# Fitting a nanobody to the side of a helical bundle

The side of a helical bundle poses a mixed chemical problem: greasy side chains that favor burial lie beside charged and polar ones that need water or a partner. Our target is a four-helix bundle protein from Rubinisphaera, possibly one domain of a longer chain, and the binder is a nanobody.

Target sequence: MRVIRLVSAMSDDMVSHVIKKQLLRSGTSVAANFREASRARSDAEFISKLGIVEQELDETLLWFELIVESKLIPHDRISELMKEADELLSIVVSAVIATKKRMK

Starting nanobody: EVQLVESGGGLVQPGGSLRLSCAASGFNIMLFNMAWFRQAPGKEREFVAESRPGKPTTYGASVVGRFTMSRDDSKNTVYLQMNSLRAEDTAVYYCAAKLVIDIGAPYEYWGQGTLVTVSS

The two are predicted to dock like this:
Amino acid sequence: MRVIRLVSAMSDDMVSHVIKKQLLRSGTSVAANFREASRARSDAEFISKLGIVEQELDETLLWFELIVESKLIPHDRISELMKEADELLSIVVSAVIATKKRMK
Amino acid sequence: EVQLVESGGGLVQPGGSLRLSCAASGFNIMLFNMAWFRQAPGKEREFVAESRPGKPTTYGASVVGRFTMSRDDSKNTVYLQMNSLRAEDTAVYYCAAKLVIDIGAPYEYWGQGTLVTVSS
Repeated sequence: MRVIRLVSAMSDDMVSHVIKKQLLRSGTSVAANFREASRARSDAEFISKLGIVEQELDETLLWFELIVESKLIPHDRISELMKEADELLSIVVSAVIATKKRMK
Repeated sequence: EVQLVESGGGLVQPGGSLRLSCAASGFNIMLFNMAWFRQAPGKEREFVAESRPGKPTTYGASVVGRFTMSRDDSKNTVYLQMNSLRAEDTAVYYCAAKLVIDIGAPYEYWGQGTLVTVSS
């Protein structure tokens, strides 16, 4: 959700354009698969969709790291989004672990 | 089909205690911010408590120290333990939910509410 706001704040130069596209793709994939996981009808579906969310979160965090190294956006704005992504990743991991325990 | 169903409301004396439950179906509360709100007659809906996964529960100023919200992910249920109840706690209590990724958005799912009356 906040990835769209971050991308909108970025400049329009060539480098920012490439990063914007990649962030929008990975961020929207996180949101879509997260919503599907939230409505999963089985524990197996839940784990599978969260696996996709985890992969796309890792990619999103990579793009954030590249933004930080290139100094394309003020550190304060990007650091908040990186914290949110890390927190979401923790939720995903915990939910998968708890679901796997329940399946036994 | 997504549903939140509150229960446990009733009549209680001042200083008493009551425990509300909110059972969720059609979604997994592990991925949701869960909250309690209340609305007294003629007043605006008031924030009571919010539980974000992996974060400390937050409370409204009027209930802090008296109410405790908890969640049981295995039963897909959240609770509100209300202690030291006062007449001003009389309201319809609502359970609400939104995805953890919907930061800053209004709560999307709401229960029907359960009435709590505090009267001597």

Nothing here was measured at the bench; every structure and outcome comes from a computational prediction.

At the start, the nanobody's CDR1 loop lies against target F34, S38 and F46, CDR2 reaches target E87 and I91, and CDR3 meets the area around target F34 and R35. Numbering is sequential along each chain, not by an antibody scheme. Each trial makes substitutions in the incumbent, the best nanobody so far.

## 1. What does F27W/N28L do in CDR1?

Result: Predicted binding is far weaker. In the incumbent, F27 grazes target S38, while N28 makes a backbone-to-backbone hydrogen bond with it and rests against target F46. The variant cannot be placed reliably, and this trial cannot separate the substitutions.

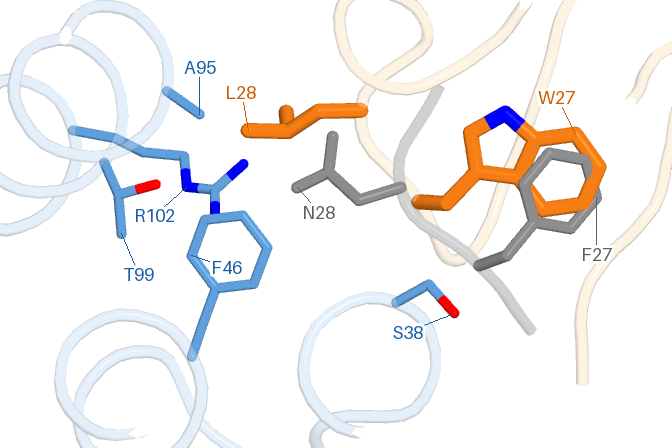
F27W/N28L near target S38 and F46, with old side chains in gray, new ones in orange and target residues in blue. Only one of the repeated predictions is pictured each time, with dashes for its possible hydrogen bonds; the description keeps to bonds found in a majority of the models.

## 2. How does V100A fare in CDR3?

Result: The variant is predicted to bind more tightly. Valine sits against target F34 and I91, which alanine only brushes, but the neighboring binder residue I101 gains contact with target V30. A smaller side chain may let the loop settle better. V100A is carried forward.

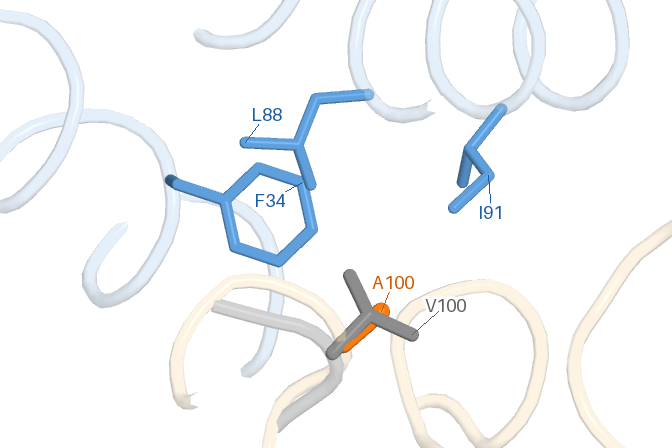
V100A beside target F34, L88 and I91.

## 3. What follows from D102A in CDR3?

Result: Predicted affinity falls. The aspartate forms a salt bridge with target R35, whereas alanine finds no lasting contact. Losing that charge pair is the likely cost, and D102 stays.

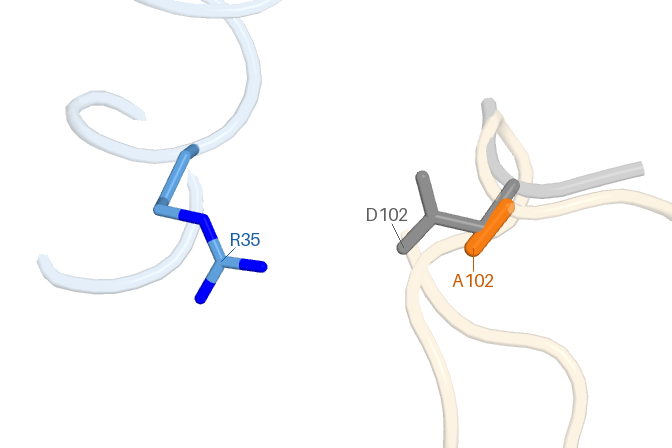
D102A with target R35.

## 4. What happens with A100L?

Result: This is a predicted loss. Leucine restores close contact with target F34 and I91, but binder K55, I101 and I103 lose their packing against target E87, V30 and E84, respectively. Since alanine outperforms both valine and leucine, bulk here seems to hold neighboring residues off the surface.

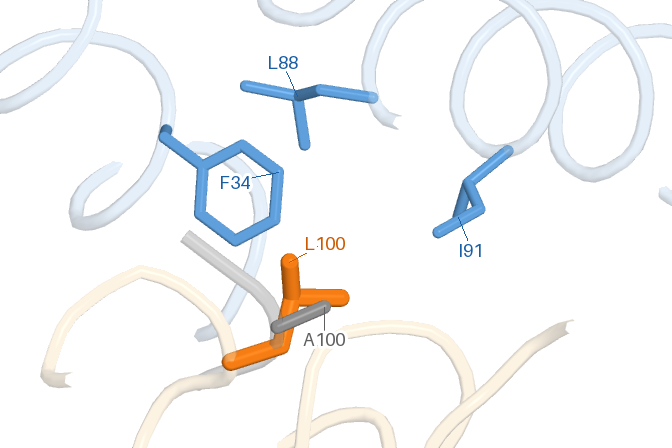
A100L among target F34, L88 and I91.

## 5. How does L31V/I103L compare?

Result: Predicted affinity is much lower. The incumbent's L31, in CDR1, nestles among target F34, A37, S38, F46 and L50, while I103, in CDR3, leans on target E84. The variant has no dependable docked position. Valine may be too short for that hydrophobic patch, though I103L could also contribute.

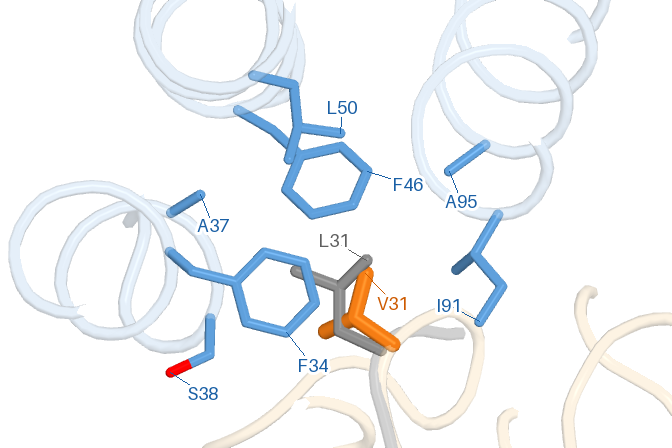
L31V amid target F34, A37, S38, F46 and L50.

## 6. What is the effect of G26H in CDR1?

Result: Predicted binding is essentially unchanged. Glycine and histidine both merely skim target S38 and R39, suggesting a position at the rim of the interface. The incumbent stays.

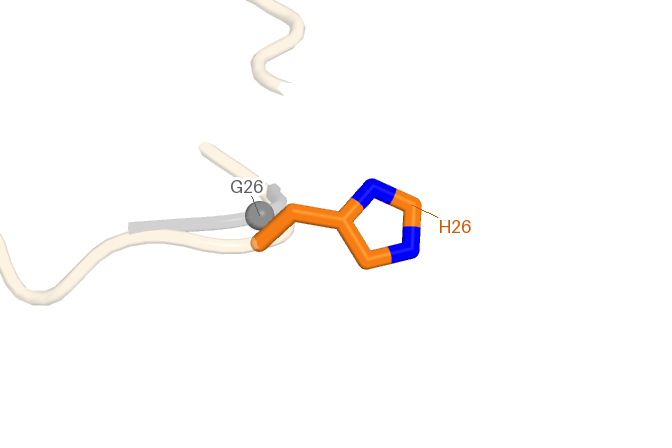
G26H, with no target residue near enough to be drawn.

## 7. What does F32Y bring to CDR1?

Result: Predicted affinity stays about level. Tyrosine keeps phenylalanine's contact with target S38 and adds a hydrogen bond to it. That bond may only repay the cost of taking polar groups out of water. F32Y is not kept.

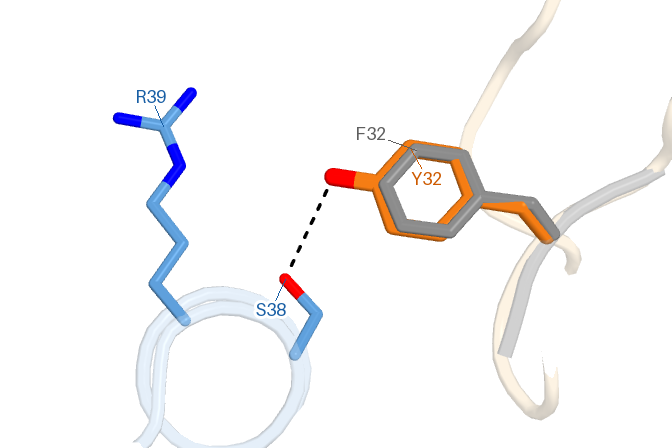
F32Y next to target S38 and R39.

## 8. Where does L31V/L99Q lead?

Result: It brings a large predicted loss. The incumbent's L31 occupies the hydrophobic patch, and L99, in CDR3, lies against target F34 and R35. With both replaced, the model finds no trustworthy arrangement. L31V is shared with trial 5, which casts suspicion on it without isolating it.

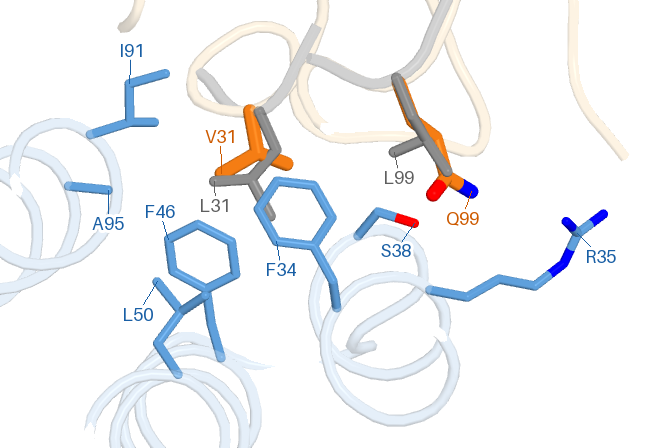
L31V/L99Q around target F34, R35, S38 and F46.

## 9. How does M30W fare in CDR1?

Result: The variant is predicted to bind far more weakly. Methionine contacts target F46 and A95, while the tryptophan variant has no reliable placement. A rigid double ring may not fit where a slender, flexible chain does.

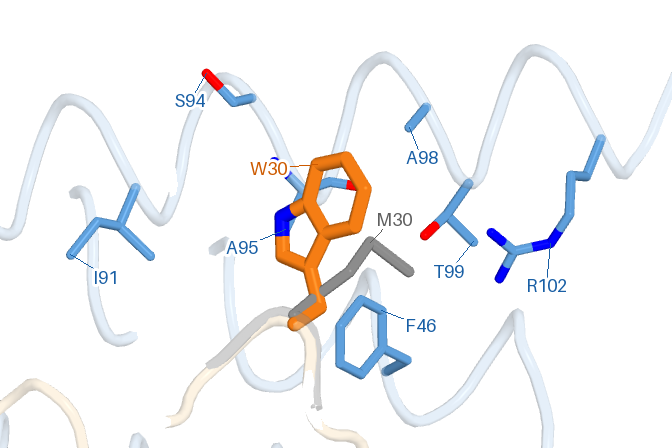
M30W near target F46, I91 and A95.

## 10. What does L31R do?

Result: Predicted affinity drops sharply. Leucine's contacts around target F34, F46 and L50 give way to an uncertain binding position. This time the change at 31 stands alone, and the likely reason is that a long, charged side chain is costly to bury among nonpolar ones.

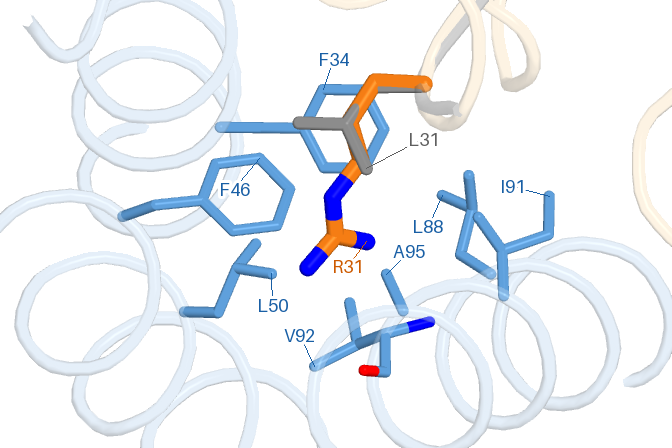
L31R, laid onto the earlier design's pose, among target F34, F46 and L50.

## 11. What comes of N28H/G54L?

Result: Predicted binding is stronger. In CDR1, histidine retains asparagine's backbone hydrogen bond with target S38 and its contact with F46, then adds packing against S38 and a hydrogen bond to the backbone of target A40. In CDR2, where glycine made no lasting contact, leucine lies across target S90, I91 and S94. Either substitution or both could account for the gain, and both are carried forward.

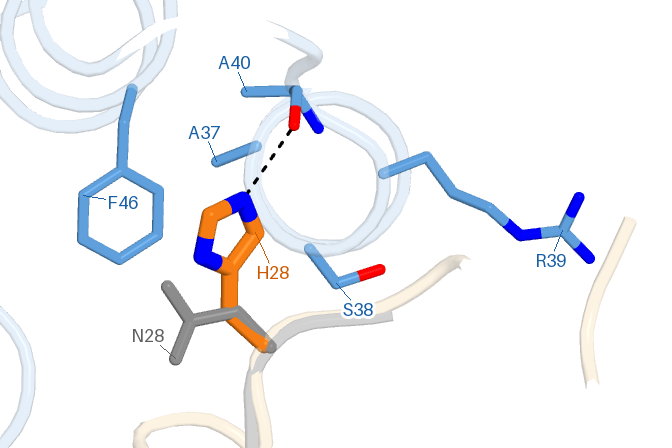
N28H beside target S38, A40 and F46.

## 12. How does L99Y/I101R compare in CDR3?

Result: Predicted binding is much weaker. Tyrosine preserves leucine's contacts with target F34 and R35 and adds a hydrogen bond to target S38. Arginine, however, keeps none of isoleucine's contacts with target V30, A31, F34 and L88, and the salt bridge from binder D102 to target R35 disappears. A charge facing that nonpolar surface is a plausible cause, but neither substitution is tested alone.

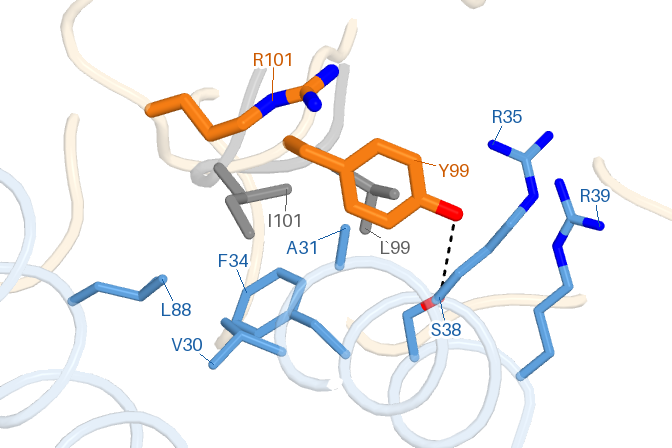
L99Y/I101R near target V30, A31, F34, R35 and L88.

## 13. What happens with F32N?

Result: Predicted affinity rises. Asparagine trades the ring's packing against target S38 for a hydrogen bond, and binder A100 now sits against target F34. Tyrosine also bonded to S38 without a gain, so the smaller size may matter, perhaps by allowing a closer approach. F32N joins the incumbent.

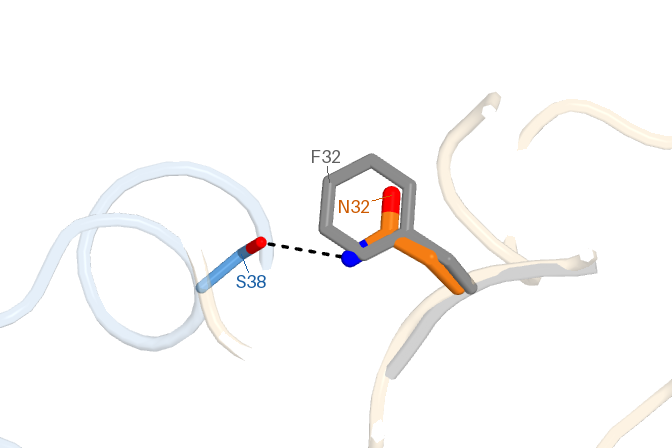
F32N with target S38.

## 14. What is the effect of I101M?

Result: Predicted affinity holds roughly steady. Methionine keeps isoleucine's contacts with target A31, F34 and L88 but loses V30. The position appears to accept more than one nonpolar shape. I101 stays.

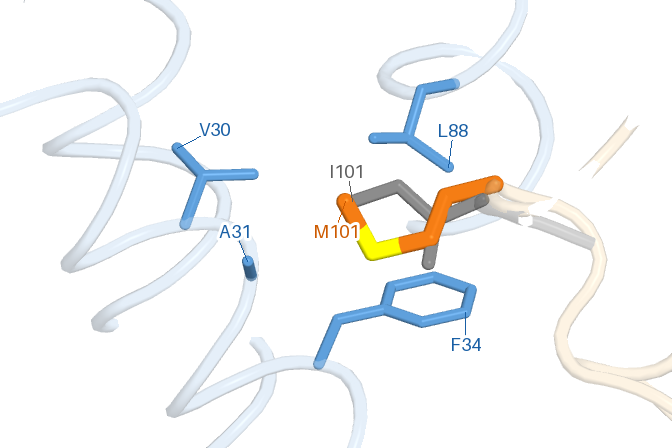
I101M among target V30, A31, F34 and L88.

## 15. Where does L31W/D102V lead?

Result: The predicted loss is large. The pair replaces the leucine in the hydrophobic patch and the aspartate that pairs with target R35, and the variant cannot be docked with confidence. Tryptophan may be too bulky, and valine cannot form a salt bridge, but their shares are unknown.

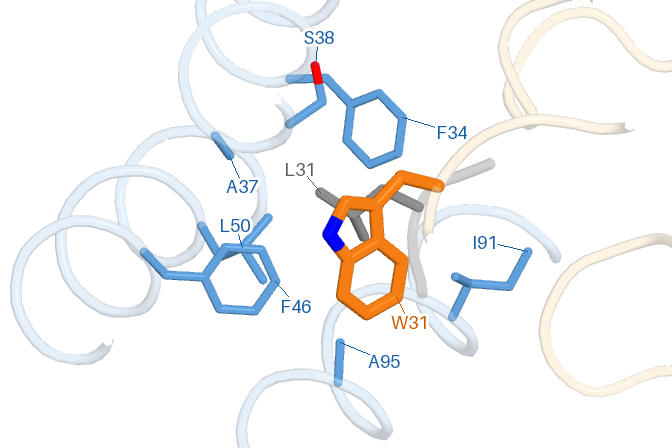
L31W amid target F34, A37, S38, F46 and L50.

## 16. What does F27W do on its own?

Result: Predicted affinity is far lower. Both rings make only glancing contact with target S38 and R39, so the contacts do not explain the outcome. Tryptophan might disturb the shape of CDR1. F27W could therefore also account for trial 1, leaving the effect of N28L unresolved.

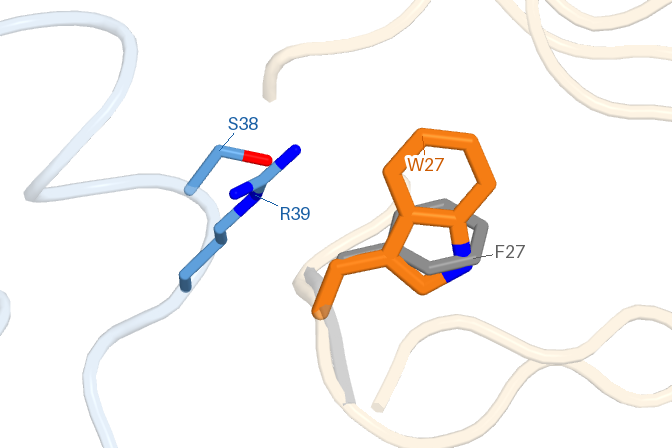
F27W near target S38 and R39.

## 17. How does P53L fare in CDR2?

Result: The variant is predicted to bind more weakly. Leucine contacts target I91 just as proline does, but the salt bridge between binder D102 and target R35 is lost. Proline's rigidity may help set the angle at which the nanobody sits. P53 stays.

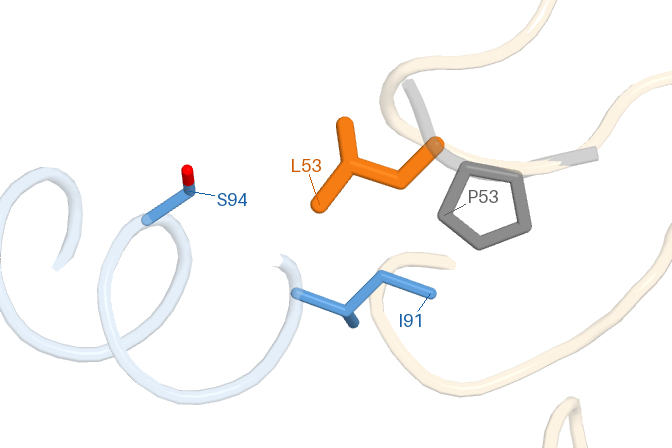
P53L beside target I91 and S94.

## The final design

The best design overall comes from trial 13 and carries N28H/F32N/G54L/V100A. Its predicted binding is far stronger than the starting nanobody's, and its modelled interface is moderately confident.

Final nanobody: EVQLVESGGGLVQPGGSLRLSCAASGFHIMLNNMAWFRQAPGKEREFVAESRPLKPTTYGASVVGRFTMSRDDSKNTVYLQMNSLRAEDTAVYYCAAKLAIDIGAPYEYWGQGTLVTVSS

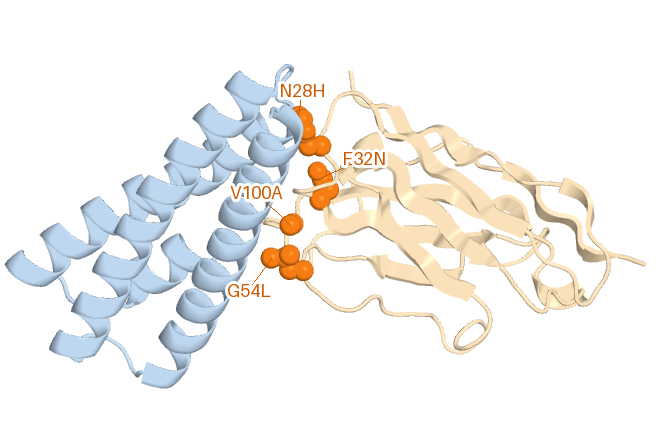
The whole final complex, with the target in pale blue, the binder in pale orange and side chains that differ from the start as orange spheres.

## What this target wants

The predictions favor a nonpolar center with closely fitted side chains. Binder L31 covers the patch around target F34, F46 and L50, and M30 meets target F46 and A95. Isoleucine or methionine suits binder position 101, facing target A31, F34 and L88. Beside it, L99 lies along target F34 and R35, while position 100 does best with a small alanine.

Around that center, the predictions favor polar partners: a compact asparagine at binder position 32 for target S38, and an aspartate at 102 for target R35. In the final model, binder E108 also pairs with R35, K55 pairs with target E87, and Y109 hydrogen-bonds to target R39, though none of these is varied. Binder H28, reaching the backbone of target A40, and L54, covering target I91 alongside P53, are favored as a pair.

The predictions argue against tryptophan at binder positions 27 and 30, arginine at 31, extra bulk at 100, leucine at 53 and removal of the charge at 102. Valine or tryptophan at 31 and arginine at 101 are also suspect, although each appears only alongside another substitution.